# Reshaping a nanobody against an ArsR-family protein

The surface covered by this nanobody was a patch of helices and short strands on an ArsR-family regulatory protein from Aliicoccus persicus. It mixed hydrophobic side chains, positive charges and an exposed stretch of backbone. All structures and binding effects described here came from computation, and none was measured.

Target sequence: MKKCLIINDIDVLKSVSNPFRLDLIRRLFIEPKTGQMLADEMQLPRSKIHYHLNILITHGIIKICYEKKIKNIIHKYYAPTAQSLAVDEQILNYAINKQRKRHEP

Starting nanobody: QVKLQESGGGLVQPGGSLRLSCASSVPVRYIVSPGWYRQAPGKQRELVAGILLVGGTNYADSVKGRFTISRDDAKNTVFLQMNSLTTEDTAVYYCNAKLLVDDDIDSYWGQGTQVTVSS

The predicted pose of the binder on its target:
């Protein structure tokens, strides 16, 4: 497992800064969880949870760490790909400055 | 509207302690990268302590072991515990939060709180 994953892409940064996805990430940093467990904790439909989990997998933030077969149903457990998650400061400053220029008259 | 309000600054003798608080108008759990910065007269603003997006904290070398950043989601507050203060810690301390608002990530600053370490 990687010690620290550094986010150095603006689109990934915005994606993980979404409050729902940020909440998902932080819950998974406590322990591996299934989509159903997350749906129950966050009081959201499982399909909505899986939509966000797939986005995080695409970004490399989380992965399926193992699967369990219970009563002929496969339960996928998700976990982070790294021990910590940080933002590249140069990319963060660039994104903030670019957005401020768009909002100024 | 995101608002940050620092408190807990003041005058303290060398070797003393202060605890800074940053009250947030938005849930602290939504802040991507909360942090404390400081600016001494004639110097550039510098990072003192930050909380990583997940899994840790970071500190300026000059404050490691003396300062502790923390957050309390229930109180919507970010703290900076400052121990073993020296005159070189004299500065205005600013709370900073980075978060996504209306599909833009931006940086929000408090007005600052003065910390003066003097005999």

Numbering ran sequentially along each chain, without an antibody scheme. The binder's CDR1 lay near target Pro19 and Arg26, CDR2 paired with the backbone of target Leu85, and CDR3 reached the helices bearing target Lys14 and Ile96. Each round changed the best binder so far, called the parent sequence, and was compared with it.

## Round 1: Val32Tyr + Leu53Asp

With Val32Tyr + Leu53Asp, predicted affinity was far lower, and no reliable complex emerged. In CDR1, Val32 had touched target Ser17. In CDR2, Leu53 had rested against target Leu22 and Leu85 while hydrogen-bonding through its backbone to target Arg26 and Leu85. Burying a carboxylate there was probably costly, although the bulky tyrosine could also have contributed.

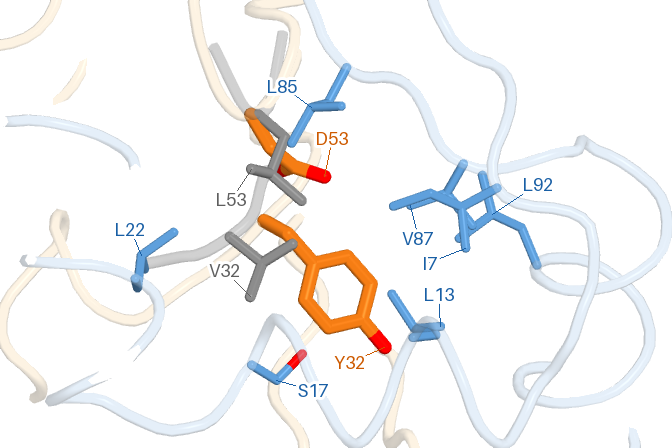
Leu53Asp and Val32Tyr near target Ser17, Leu22 and Leu85, with old side chains gray, new ones orange and target residues blue. In every panel, a dashed line is a polar contact in that particular model; only those that persist from model to model count as bonds in the text.

## Round 2: Tyr30Phe + Val54Met + Ser107Tyr

Predicted affinity decreased with Tyr30Phe + Val54Met + Ser107Tyr. Phe30 stayed against target Pro19. Met54 kept valine's contacts with target Phe29 and Leu85 and added Leu22, Ile25 and Arg26, while Tyr107 in CDR3 reached target Leu92, Ala95 and Ile96. However, binder Ile31 and Leu53 lost their backbone hydrogen bonds to target Arg26, so the extra bulk may have unsettled the fit.

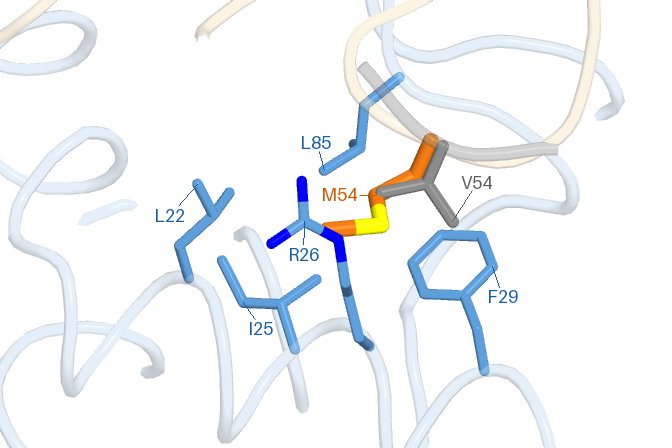
Val54Met among target Leu22, Ile25, Arg26, Phe29 and Leu85.

## Round 3: Val32Lys + Asp103Tyr

Val32Lys + Asp103Tyr sharply decreased predicted affinity and left the binder without a dependable placement. Asp103 in CDR3 had only grazed target Lys14. That made the long, charged lysine, replacing a compact valine against target Ser17, the likelier cause, though neither change was tested alone.

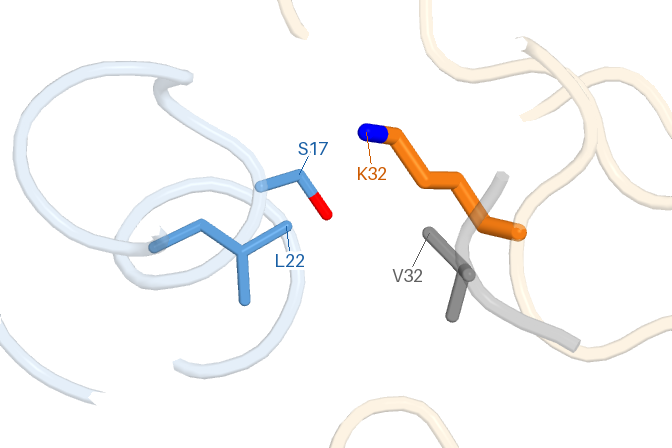
Val32Lys beside target Ser17 and Leu22.

## Round 4: Ile31Val + Asp103Asn + Asp104Val

Ile31Val + Asp103Asn + Asp104Val left predicted affinity essentially unchanged. Val31 lost the backbone hydrogen bond to target Arg26, while Asn103 gained one to target Lys14. Val104 still touched target Gln99 but gave up a salt bridge to Arg102 and a hydrogen bond to His103, suggesting that those links were dispensable or offset. The parent sequence stayed.

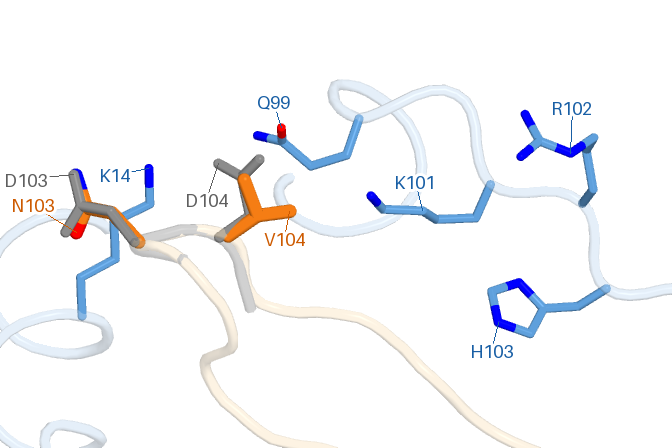
Asp104Val and Asp103Asn near target Lys14, Gln99, Arg102 and His103.

## Round 5: Leu53Asp + Ile105Tyr

For Leu53Asp + Ile105Tyr, predicted affinity was much lower, with no trustworthy pose. Ile105 in CDR3 had contacted target Leu13 and made a backbone hydrogen bond to target Gln99. Since aspartate at binder position 53 had now accompanied two steep drops, charge in that hydrophobic site seemed the simpler explanation.

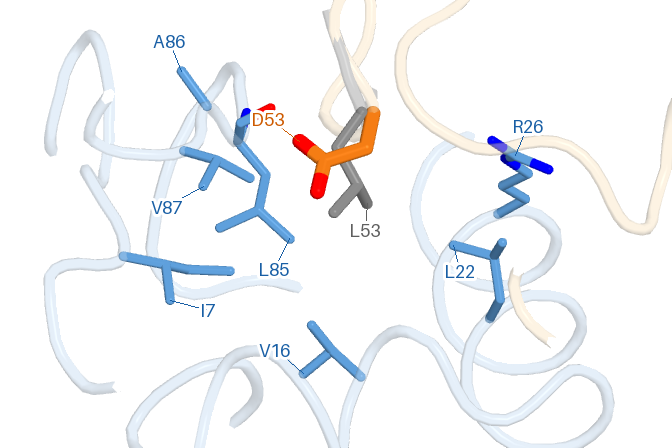
Leu53Asp, with the variant laid onto the earlier design's pose, near target Leu22, Leu85 and Val87.

## Round 6: Leu53Glu + Asp106Phe

Predicted affinity also decreased steeply with Leu53Glu + Asp106Phe, and the complex was again uncertain. Phe106 could not form aspartate's salt bridge with target Arg100. Glutamate offered more reach than aspartate at binder position 53, but presumably still brought an unwelcome charge toward the target's leucines.

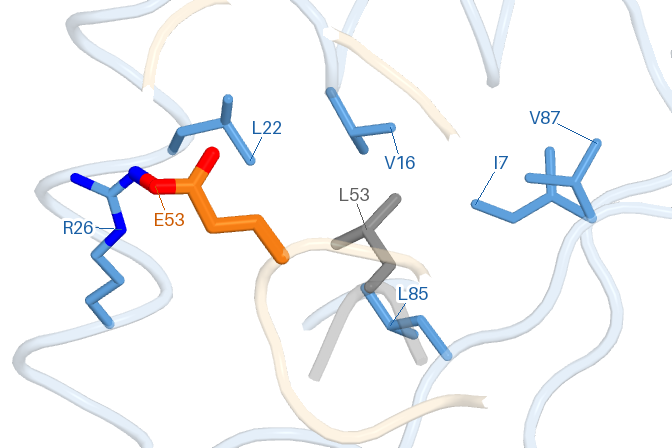
Leu53Glu near target Ile7, Leu22, Leu85 and Val87.

## Round 7: Tyr30Met + Leu53Trp

Tyr30Met + Leu53Trp gave lower predicted affinity. Met30 still met target Pro19, and Trp53 kept its backbone bonds while reaching target Ile7, Leu13, Val16, Ser17 and Val87. The binder shifted, gaining contacts with target Ile96 and Lys98 but losing the backbone hydrogen bonds from Ile31 to target Arg26 and from Ile105 to target Gln99. The large indole apparently fitted only by displacing the binder.

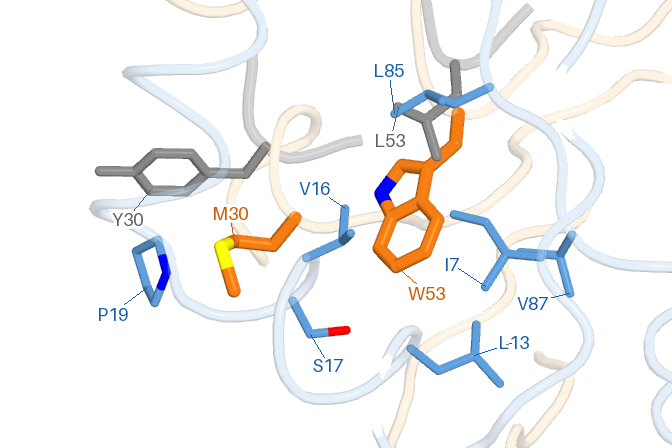
Leu53Trp and Tyr30Met with target Ile7, Leu13, Pro19 and Val87.

## Round 8: Leu53Thr + Ile105Phe + Asp106Trp

After Leu53Thr + Ile105Phe + Asp106Trp, predicted affinity was about the same. Small, uncharged Thr53 preserved the backbone bonds but lost target Leu22. Phe105 spread from target Leu13 onto Ile10, Lys14, Ser17, Leu92 and Ile96. Trp106 gave up the salt bridge to target Arg100, while binder Asp103 gained one with target Lys14. Gains and losses may have balanced, and the starting design remained the parent sequence.

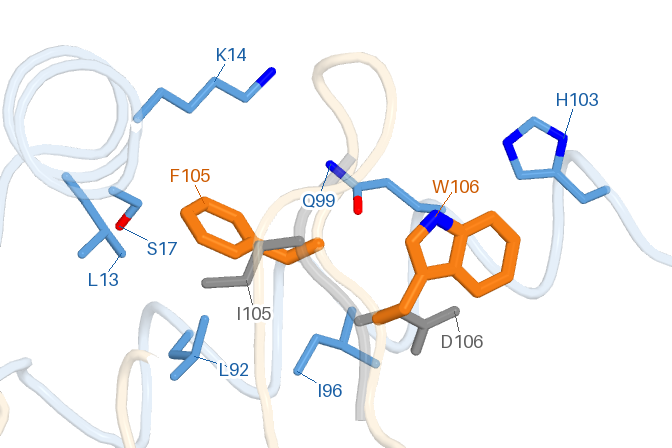
Ile105Phe and Asp106Trp near target Leu13, Lys14, Leu92 and Ile96.

## Round 9: Asn58Lys + Asp106Gln

Predicted affinity increased with Asn58Lys + Asp106Gln. Asn58 in CDR2 had made no steady contact, whereas the longer, positive lysine formed a salt bridge with target Glu89. Gln106 lost the bridge to target Arg100 and merely brushed Gln99. The new charge pair was a plausible source of the gain, though it was not isolated. Both changes entered the parent sequence.

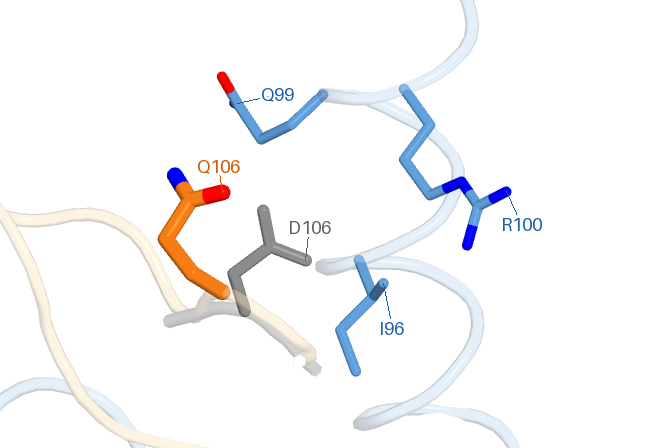
Asp106Gln near target Ile96, Gln99 and Arg100.

## Round 10: Tyr30Phe + Leu53Trp

Against this new parent sequence, Tyr30Phe + Leu53Trp decreased predicted affinity. Phe30 retained target Pro19, and Trp53 again reached toward target Ile7 and Leu13 as the pose moved. Despite new contacts elsewhere, binder Val32 left target Ser17, and binder Asp103 and Asp104 lost their links to target Lys14. Tryptophan again looked oversized, although both rounds containing it also replaced Tyr30.

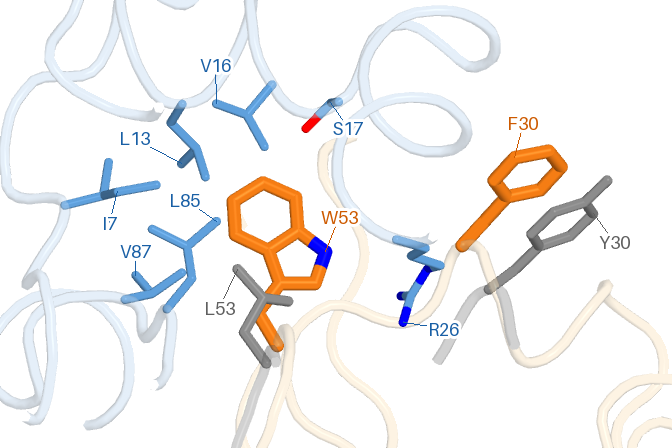
Leu53Trp and Tyr30Phe with target Ile7, Leu13, Arg26 and Val87.

## Round 11: Arg29Asp + Asp104Gly

Arg29Asp + Asp104Gly made predicted affinity far lower, and no convincing pose remained. In the parent sequence, Arg29 of CDR1 had formed a salt bridge with target Asp23, while Asp104 had engaged target Lys14 and Gln99. The charge reversal may have introduced repulsion, and glycine may have loosened CDR3.

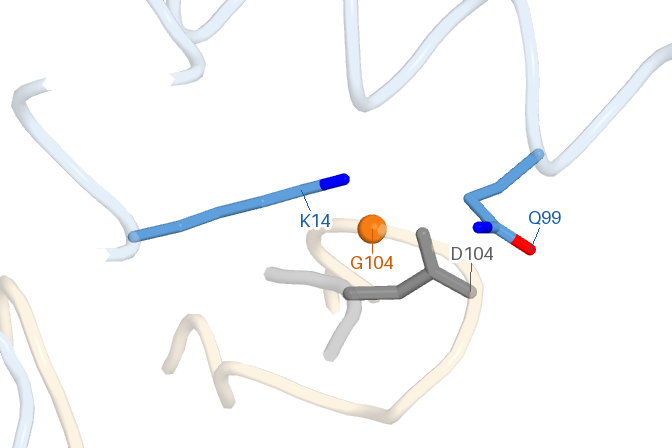
Asp104Gly beside target Lys14 and Gln99.

## Round 12: Ile31Val + Val32Ile + Asp104Gln

Predicted affinity was higher with Ile31Val + Val32Ile + Asp104Gln. Val31 made a backbone hydrogen bond to target Arg26, which it had not done in round 4, so that bond probably depended on its neighbors. Ile32 stayed against target Ser17, and binder Leu53 gained target Val87. Gln104 still touched target Gln99, although its hydrogen bond there and the salt bridge to Lys14 were gone. A subtly better fit may have outweighed those losses, and all three changes were carried forward.

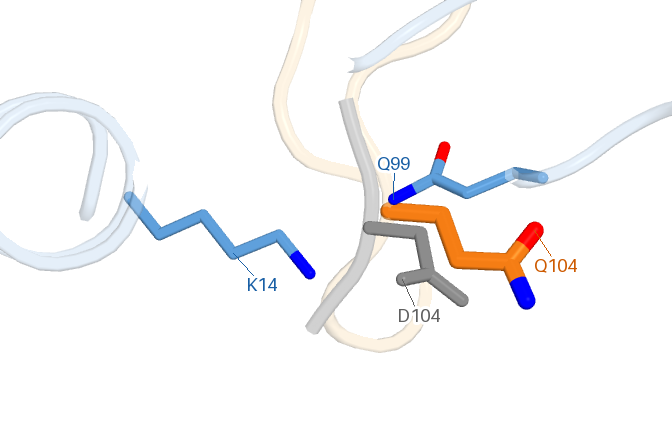
Asp104Gln beside target Lys14 and Gln99.

## Round 13: Gly55Phe + Ile105Thr

A large decrease in predicted affinity followed Gly55Phe + Ile105Thr, with no reliable binding geometry. Gly55 in CDR2 had barely reached target Gln83 and Ser84, and a ring may have crowded that turn. Threonine also offered less hydrophobic surface where Ile105 had met target Leu13 and Ile96. Either change could have been responsible.

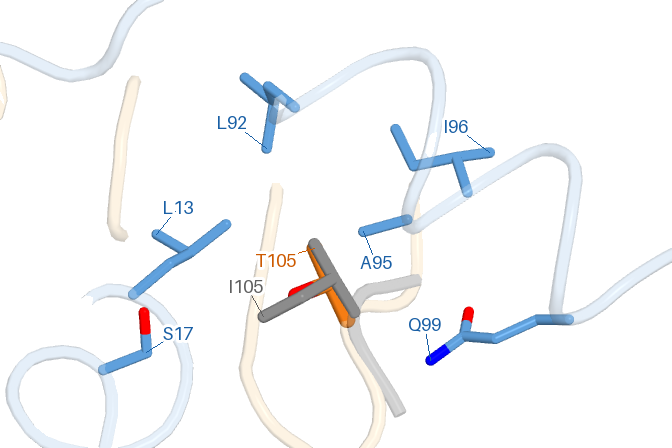
Ile105Thr near target Leu13, Ile96 and Gln99.

## Round 14: Arg29Gln + Tyr30Phe + Gly55Ser

Arg29Gln + Tyr30Phe + Gly55Ser yielded lower predicted affinity. Gln29 kept the backbone bond to target Arg26, and Phe30 kept target Pro19. Ser55 added contacts with target Phe29 and Ser84 and a hydrogen bond to the backbone of Gln83. The contacts did not explain the decrease.

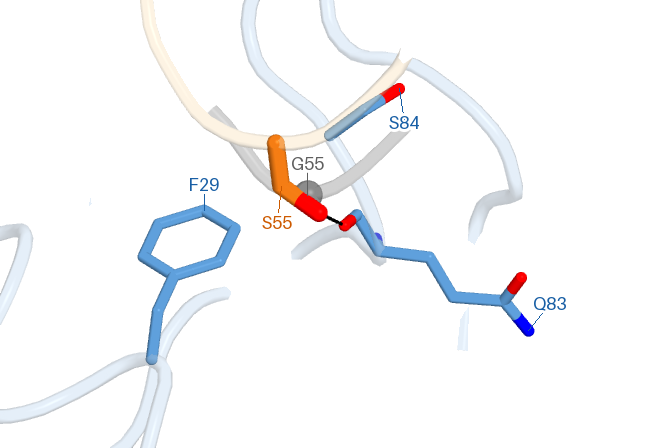
Gly55Ser beside target Phe29, Gln83 and Ser84.

## Round 15: Gly55Lys + Ser107Tyr

With Gly55Lys + Ser107Tyr, predicted affinity decreased. Lys55 reached target Phe29 and Ser84. Tyr107 kept serine's contact with target Ile96, added Ala95 and Gln99, and hydrogen-bonded to the backbone of Leu92. Meanwhile, binder Val31 lost its bond to target Arg26, Leu53 left target Leu22, and Lys98 left target Ile96. The resemblance to round 2 suggested that Tyr107 gained contacts at other residues' expense.

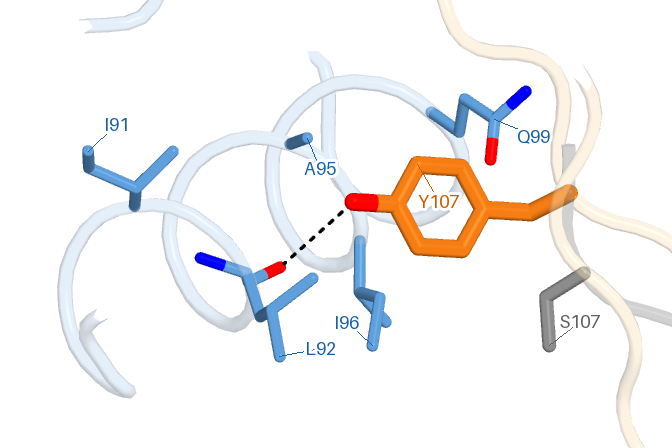
Ser107Tyr against target Leu92, Ala95, Ile96 and Gln99.

## Round 16: Leu53Ile + Lys98Leu

Leu53Ile + Lys98Leu increased predicted affinity. Ile53 gave up target Leu22 and Arg26 but kept its backbone pairing with Leu85 and lay along Leu85, Ala86 and Val87. Leu98 in CDR3 retained target Leu92. Binder Leu98 and Ser107 no longer touched target Ile96, which framework Tyr37 and Trp109 now covered, and binder Val54 gained target Ile25. Isoleucine's preference for strands and the removal of a charge beside hydrophobic residues could both have helped. Both changes were kept.

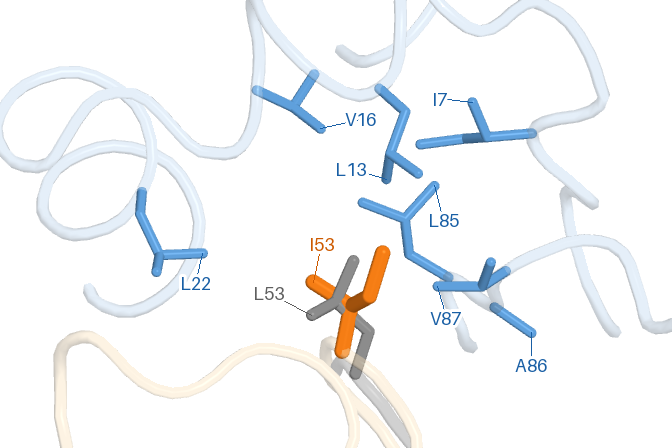
Leu53Ile near target Leu22, Leu85, Ala86 and Val87.

## The resulting design

The best design combined Ile31Val + Val32Ile + Leu53Ile + Asn58Lys + Lys98Leu + Asp104Gln + Asp106Gln. Its predicted affinity was far higher than at the start, and its interface was modelled with confidence.

Final nanobody: QVKLQESGGGLVQPGGSLRLSCASSVPVRYVISPGWYRQAPGKQRELVAGILIVGGTKYADSVKGRFTISRDDAKNTVFLQMNSLTTEDTAVYYCNALLLVDDQIQSYWGQGTQVTVSS

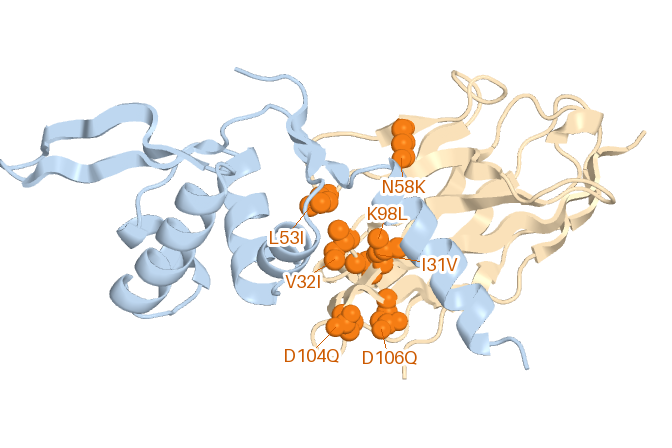
The whole final complex, with the target pale blue, the binder pale orange and side chains differing from the start as orange spheres.

## What this target wanted

The predictions favored backbone pairing with target Leu85 through medium-sized, branched hydrophobic residues at binder positions 53 and 54. In CDR1, they favored backbone bonds from Arg29 and Val31 to target Arg26, tyrosine against target Pro19, and a compact aliphatic residue at position 32 against target Ser17.

They also favored nonpolar coverage of the helices, with binder Leu98 on target Leu92, Leu100 and Ile105 around target Lys14, and Tyr37 and Trp109 on target Ile96. Binder Lys58 supplied a positive partner for target Glu89, while neutral glutamine served at binder positions 104 and 106.

Predicted affinity was lower in every variant with an acid or tryptophan at binder position 53, tyrosine or lysine at 32, tyrosine at 107, or a replacement for Arg29, Tyr30 or Gly55. Because changes always came in groups, these were patterns to avoid rather than individual verdicts. Overall, the predictions favored a close fit with preserved backbone pairing over added bulk.